Side-chain substitutions in a minibinder against Helicobacter FliL

The target is FliL, a flagellar protein from Helicobacter, and the sequence used here may cover only part of it. The site is mostly helical, combining a largely hydrophobic stretch near the N-terminus with residues much further along the chain. The binder is a 92-residue minibinder. All structures and binding effects below are computed, and none has been measured.

Target sequence: MLSRGSISKLVEVFLLLGFIHMAIGADDMSSYYNVYKTAKFNYPIEKDIISNLKSATPDDIKSGGFIKFKVTLYFDESKLQAEMSAKEDIIRHIIILAVSGFEASTLQSSSGKKELADFIVANVNAILTAGQVRGVAFGDFVIQS

Starting binder: SDGLTEPQRRRQAQAFIAKLILENAEELIAIVDEKRAALDKAKTAEEAIAVVNKAQRKMIAVLVKQLKKQLSPEKAAYYEKVLREDAKPFIN

Folding the sequences together gives this model.
Amino acid sequence: MLSRGSISKLVEVFLLLGFIHMAIGADDMSSYYNVYKTAKFNYPIEKDIISNLKSATPDDIKSGGFIKFKVTLYFDESKLQAEMSAKEDIIRHIIILAVSGFEASTLQSSSGKKELADFIVANVNAILTAGQVRGVAFGDFVIQS
Amino acid sequence: SDGLTEPQRRRQAQAFIAKLILENAEELIAIVDEKRAALDKAKTAEEAIAVVNKAQRKMIAVLVKQLKKQLSPEKAAYYEKVLREDAKPFIN
């Protein structure tokens, strides 16, 4: 027998095991990107994210270039505001780790930016306890390769 | 030779794994509870990542045990491969 709290935990199991697209597949992916217009709350990460990008040549890390961008997280649970503030450094670190696995060439396209957004949402949600991020928005996206 | 393409076979494995998650929900939810409690104590990104990776490994172990229990060795091996590949987005 599953309570309301147990259902949200079961959803967390599916997400942690990589069923992100199967669970989201019941929801339209274009609707997912439009969440920025419908989300009740947002949290702009105060400091820019700066990270090295994945090198196409593993022996030359500097050939991958770097990225600088702003991130805003979107959600519907007011309790996440306090958690976002308390975990901002952890969230920033996770976002840096997420983006460092992307090549600059991938991030030049809208599909690559969408892949990064989805990956950030999944990784940030893995460490949240008060709710879930619905989407992210990028600002001042600068790639130098 | 089952007549399935690789994408069809992969979707079949994923559907079975989803069924196993539902059948073992109580045990898997207990792992979520443990994860959330440990995350409340984590002070660094490294600690939080370690907590999440540990929870993933425990969930995989629960499901692999069920795969080996319920399926032929050949199917269990393939479904385990699919499970571990799909779960890698965070622990890679």

In the starting model, the binder's first helix runs along the target from F19 to S6 and also reaches target A126, I127 and T129. Its second helix meets target V13, L16, L17, I90, H93, A126 and I127, while its C-terminal loop lies against target L17, N123 and A126. Each step makes one substitution in the reference, meaning the best binder so far, and is judged against it.

Step 1. If we introduce L39Y, what we see is looser predicted binding. On the binder's first helix, leucine rests against target I127 and T129, whereas tyrosine finds no lasting partner. The binder shifts, bringing its L4 and Q8 to target Y43 and losing, among other contacts, the hydrogen bond from its K35 to the backbone of target A126. The ring is probably too large for this spot. The starting design remains the reference.

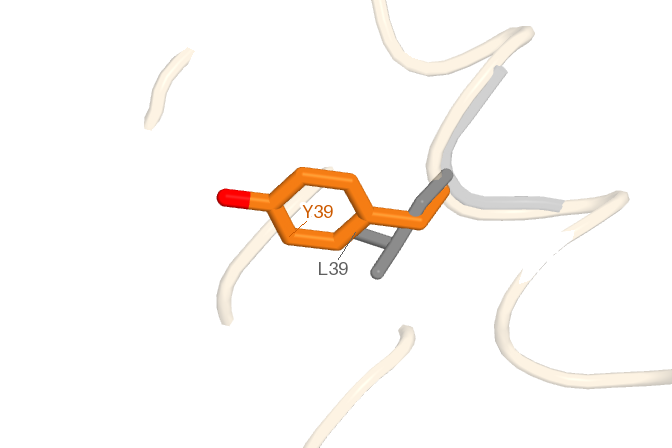
L39Y, with the old binder laid onto the new pose, the old side chain gray and the new one orange; target residues, blue in close-ups, are too distant to be drawn here. Throughout, dashed lines are the polar contacts of just the one model drawn; the discussion ignores those that don't recur across predictions.

Step 2. Introduce V52Y and what you get is a decline in predicted binding. Valine on the binder's second helix sits against target A126, and with tyrosine the complex cannot be modelled in any reliable arrangement. Crowding is a reasonable guess, but there are no trustworthy new contacts to check it against. Valine stays.

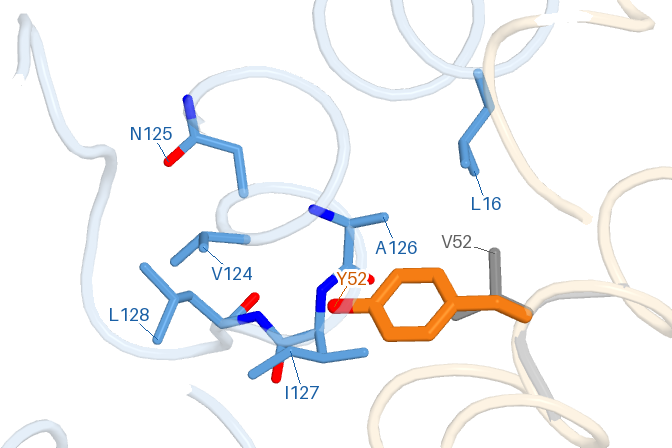
V52Y laid onto the earlier pose, with target L16 and V124 through L128.

Step 3. The modelled interface after T44W is plausibly far less stable. This threonine lies in the loop before the binder's second helix and only grazes target I90. The tryptophan variant has no dependable placement on the target. Losing so slight a contact hardly explains the drop, though the loop may be unable to accommodate a bulky indole. The substitution is dropped.

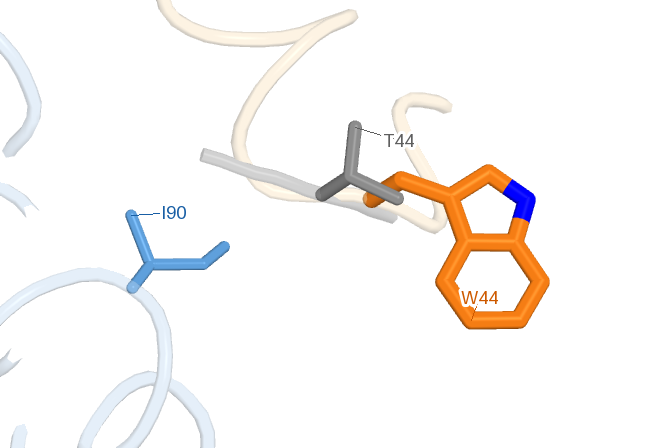
T44W laid onto the earlier pose, with target I90.

Step 4. If R36H is engineered into this binder, the target is predicted to find it a tighter partner. Arginine on the first helix forms a salt bridge with target E12 and leans on target K9 and T129. Histidine hydrogen-bonds to E12 and lies against both E12 and T129, while binder Q56 loses its packing against target L16. A compact polar ring may suit this space better than a long, flexible charged chain. R36H is carried forward in the new reference.

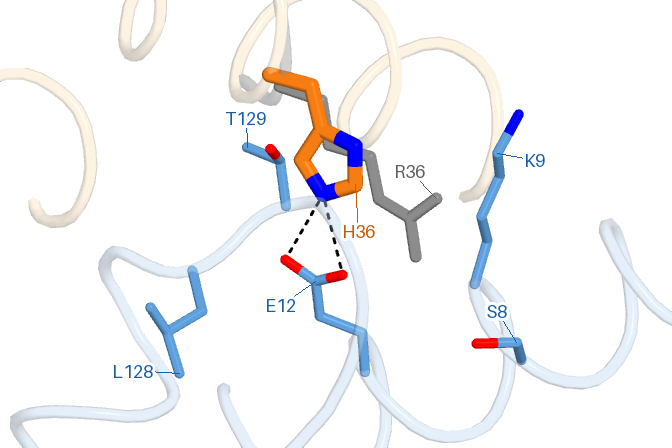
R36H with target S8, K9, E12, L128 and T129.

Step 5. If we introduce I17Y, predicted binding holds about steady. Isoleucine and tyrosine both meet target F19 from the binder's first helix. Elsewhere, binder Q56 regains its packing with target L16 as binder K35 gives it up, and binder I91 loses target A98 and F119. The aromatic ring seems to offer no net advantage, so the reference keeps isoleucine.

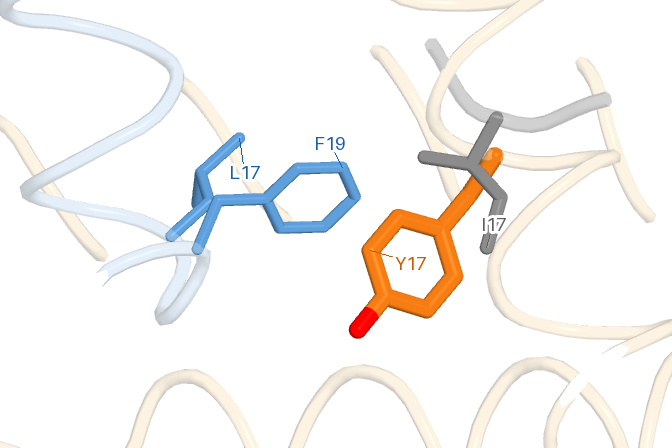
I17Y with target L17 and F19.

Step 6. Introduce I91P and you get no real shift in computed binding. In the reference, this isoleucine in the binder's C-terminal loop nestles against target L97, A98, F119 and N123. Proline keeps L97 and F119, which suggests that nonpolar contact with these larger hydrophobic side chains is enough. Isoleucine is retained.

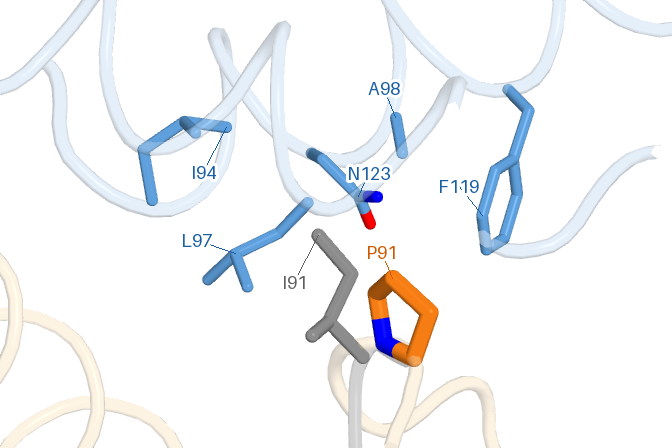
I91P with target I94, L97, A98, F119 and N123.

Step 7. The predicted interface after I29F is plausibly as stable as before. Isoleucine on the binder's first helix touches target S6, K9 and L10, and phenylalanine extends this to target V13. Its neighbours adjust: binder L22 trades target F14 for L10, binder A25 loses target L10, and binder V32 picks up target E12. The added bulk appears to redistribute the packing without improving it, and the reference stands.

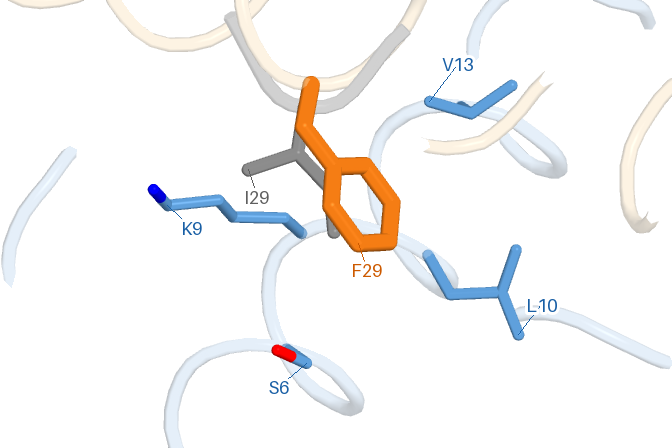
I29F with target S6, K9, L10 and V13.

Step 8. If A42Y is built into the binder, the target is expected to find it a looser partner. Alanine, in the loop between the binder's first and second helices, only brushes target I90. Tyrosine makes no persistent contact, and binder A48 comes away from target I127. As with T44W, a large aromatic group may disturb the loop. Alanine stays.

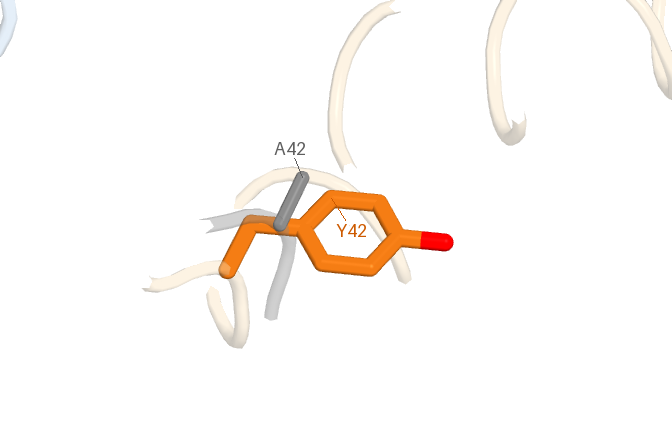
A42Y, with no target residue near enough to be drawn.

Step 9. If we introduce A87V, we see essentially unchanged binding in the prediction. Both side chains reach target L17 from the binder's C-terminal loop. There seems to be room for the extra methyl groups, but they find no new partner, and the substitution is not kept.

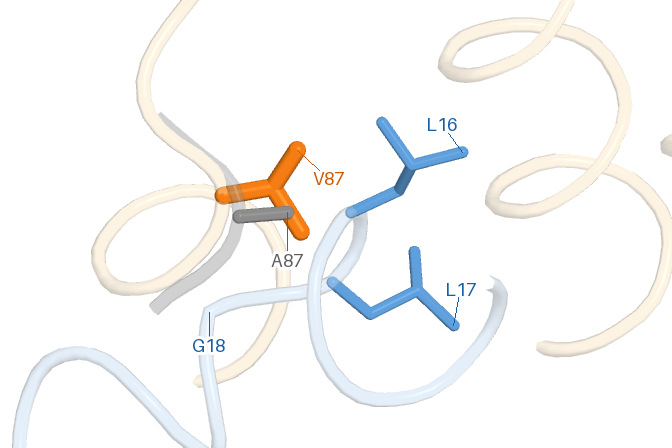
A87V with target L16, L17 and G18.

Step 10. Introduce K35W and what you get is a steep decline in predicted binding. From the binder's first helix, lysine forms a salt bridge with target E12, lies along target L16 and donates a hydrogen bond to the backbone of target A126. It thus links parts of the site that are distant in sequence. Tryptophan touches E12 and L16 but makes neither polar interaction, and binder A18 and A48 lose target F19 and I127, respectively. Packing apparently cannot replace the charged amine, so lysine stays.

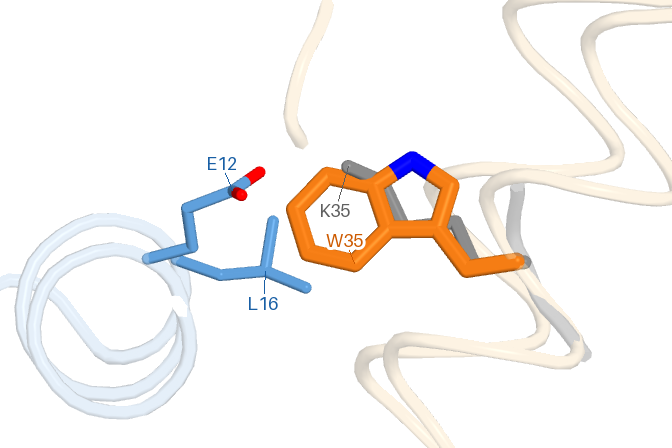
K35W, with the old binder laid onto the new pose, beside target E12 and L16.

Step 11. After D40Q, the modelled interface is plausibly about as stable as it was. Aspartate near the end of the binder's first helix has only a glancing contact with target T129, and glutamine has none that lasts. The position looks peripheral, with little riding on its charge. The reference is unchanged.

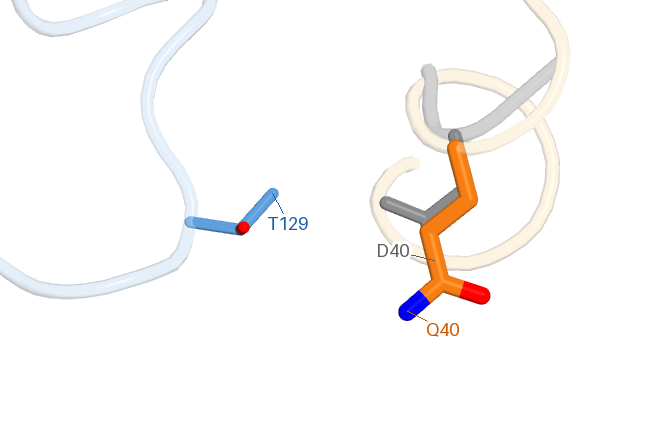
D40Q with target T129.

Step 12. If K35I is engineered into this binder, the target is predicted to find it a far looser partner. Isoleucine only skims target L16 and cannot reproduce the lysine's bonds to target E12 and A126. The binder shifts, with its H36 losing packing against target E12 and T129 and its L39 leaving target I127. New contacts from binder L4 and Q8 to the region around target Y43 do not compensate. With aromatic and aliphatic replacements both faring badly, the missing amine is the likely common cause. Lysine is kept again.

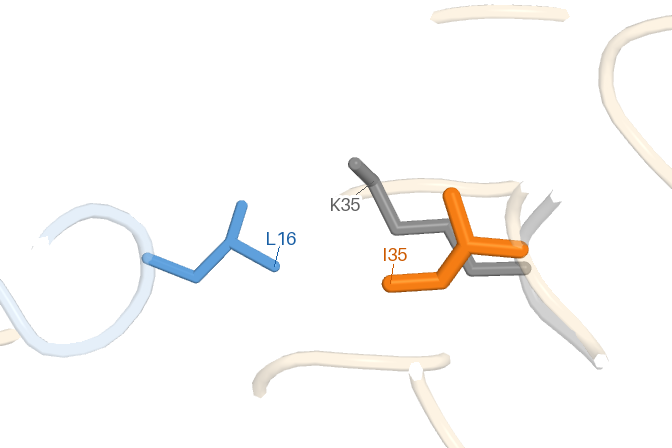
K35I, with the old binder laid onto the new pose, beside target L16.

Step 13. If we introduce A48I, what we see is weaker computed binding. Alanine on the binder's second helix sits against target I127, and isoleucine keeps that contact while adding target I90. Meanwhile, binder I91 loses target A98 and F119. The same losses were tolerated in steps 5 and 6, so the contacts do not fully explain the result, although the larger side chain may strain a close fit. Alanine is retained.

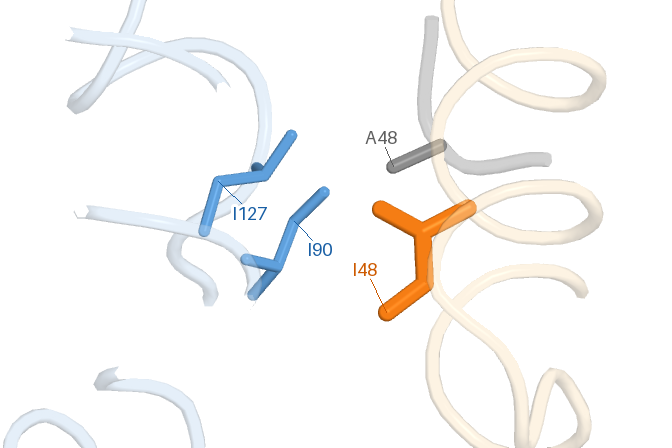
A48I with target I90 and I127.

Step 14. Introduce I91T and predicted binding declines. Where isoleucine ties the binder's C-terminal loop to target L97, A98, F119 and N123, threonine makes no sustained contact. Since proline was tolerated, the likelier problem is a hydroxyl on a mostly hydrophobic patch, rather than smaller size alone. The reference keeps isoleucine.

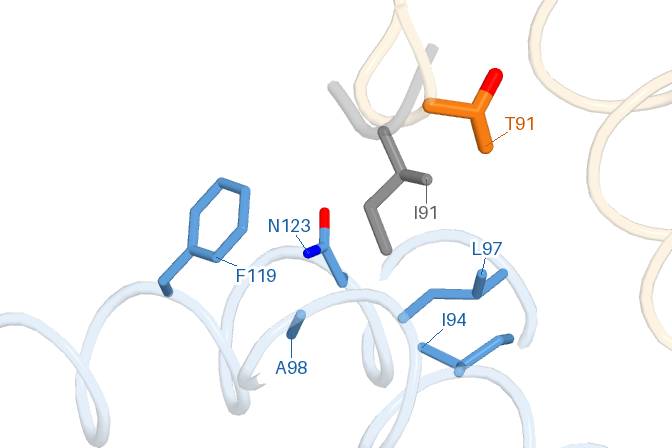
I91T with target I94, L97, A98, F119 and N123.

Step 15. The modelled interface after I29Q is plausibly more stable. Isoleucine on the first helix offers only packing against target S6, K9 and L10. Glutamine lets go of L10, stays against K9 and forms a hydrogen bond to the backbone of S6. Given that phenylalanine brought no gain, this position seems to benefit more from a well-placed polar group than from extra nonpolar surface. I29Q joins R36H in the reference.

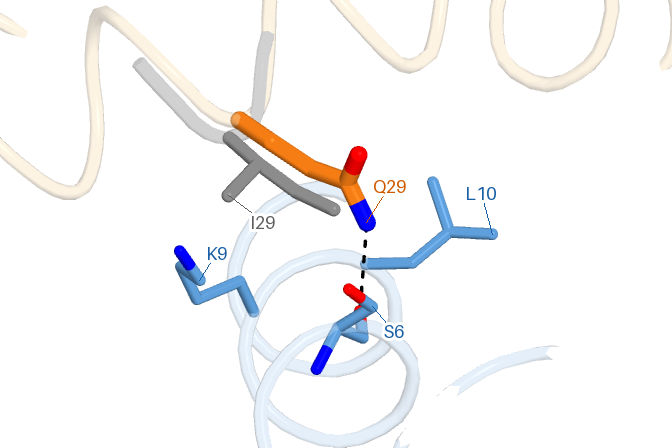
I29Q with target S6, K9 and L10.

Step 16. If A15E is engineered in, the target is expected to find the binder a tighter partner. Neither alanine nor glutamate at this first-helix position is in regular contact with the target, so the contacts do not explain the gain. An effect on the helix itself or on longer-range electrostatics is possible but speculative. A15E is carried forward.

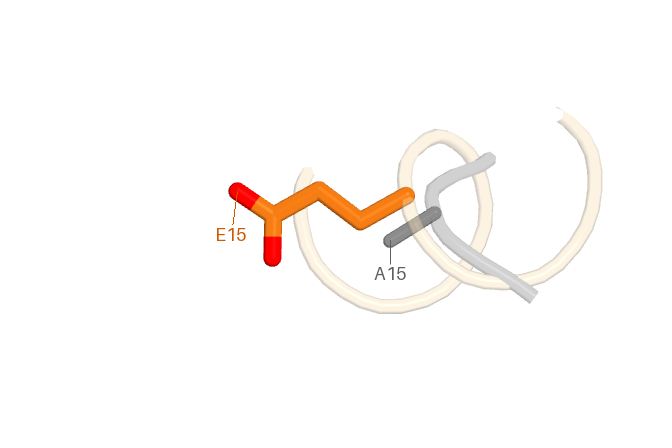
A15E, with no target residue near enough to be drawn.

The best design overall is A15E/I29Q/R36H. It is predicted to bind far better than the starting binder, and its interface is modelled with confidence.

Final binder: SDGLTEPQRRRQAQEFIAKLILENAEELQAIVDEKHAALDKAKTAEEAIAVVNKAQRKMIAVLVKQLKKQLSPEKAAYYEKVLREDAKPFIN

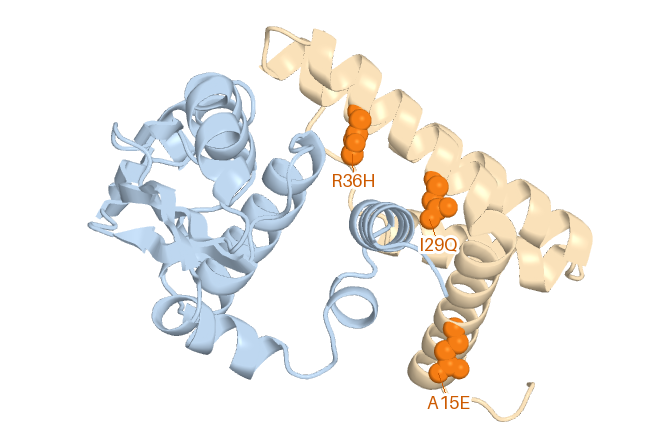
The whole final complex, with the target pale blue, the binder pale orange and the A15E/I29Q/R36H side chains as orange spheres.

For this target, the predictions favor a polar anchor surrounded by closely fitted hydrophobic side chains. The anchor is binder K35, which bridges target E12 and the backbone of target A126. Nearby, they favor histidine at binder position 36 to hydrogen-bond with target E12, and glutamine at 29 to reach the backbone of target S6. Glutamate at binder position 15 also helps, for reasons that remain unclear.

For packing, they favor keeping the binder's modestly sized L39, A48 and V52 against target A126, I127 and T129, with a nonpolar residue at binder position 91 for target L97 and F119. The final model also uses binder I21, L22, L28 and M59 to cover the target's hydrophobic stretch from V13 to F19, and binder D33 to pair with target K9, though none of these was varied. Binder positions 17, 40 and 87 tolerate the substitutions tried without benefiting from them. The predictions argue against replacing binder K35 with a hydrophobic residue, putting threonine at 91, enlarging 48, or placing large aromatic side chains at 39, 42, 44 or 52.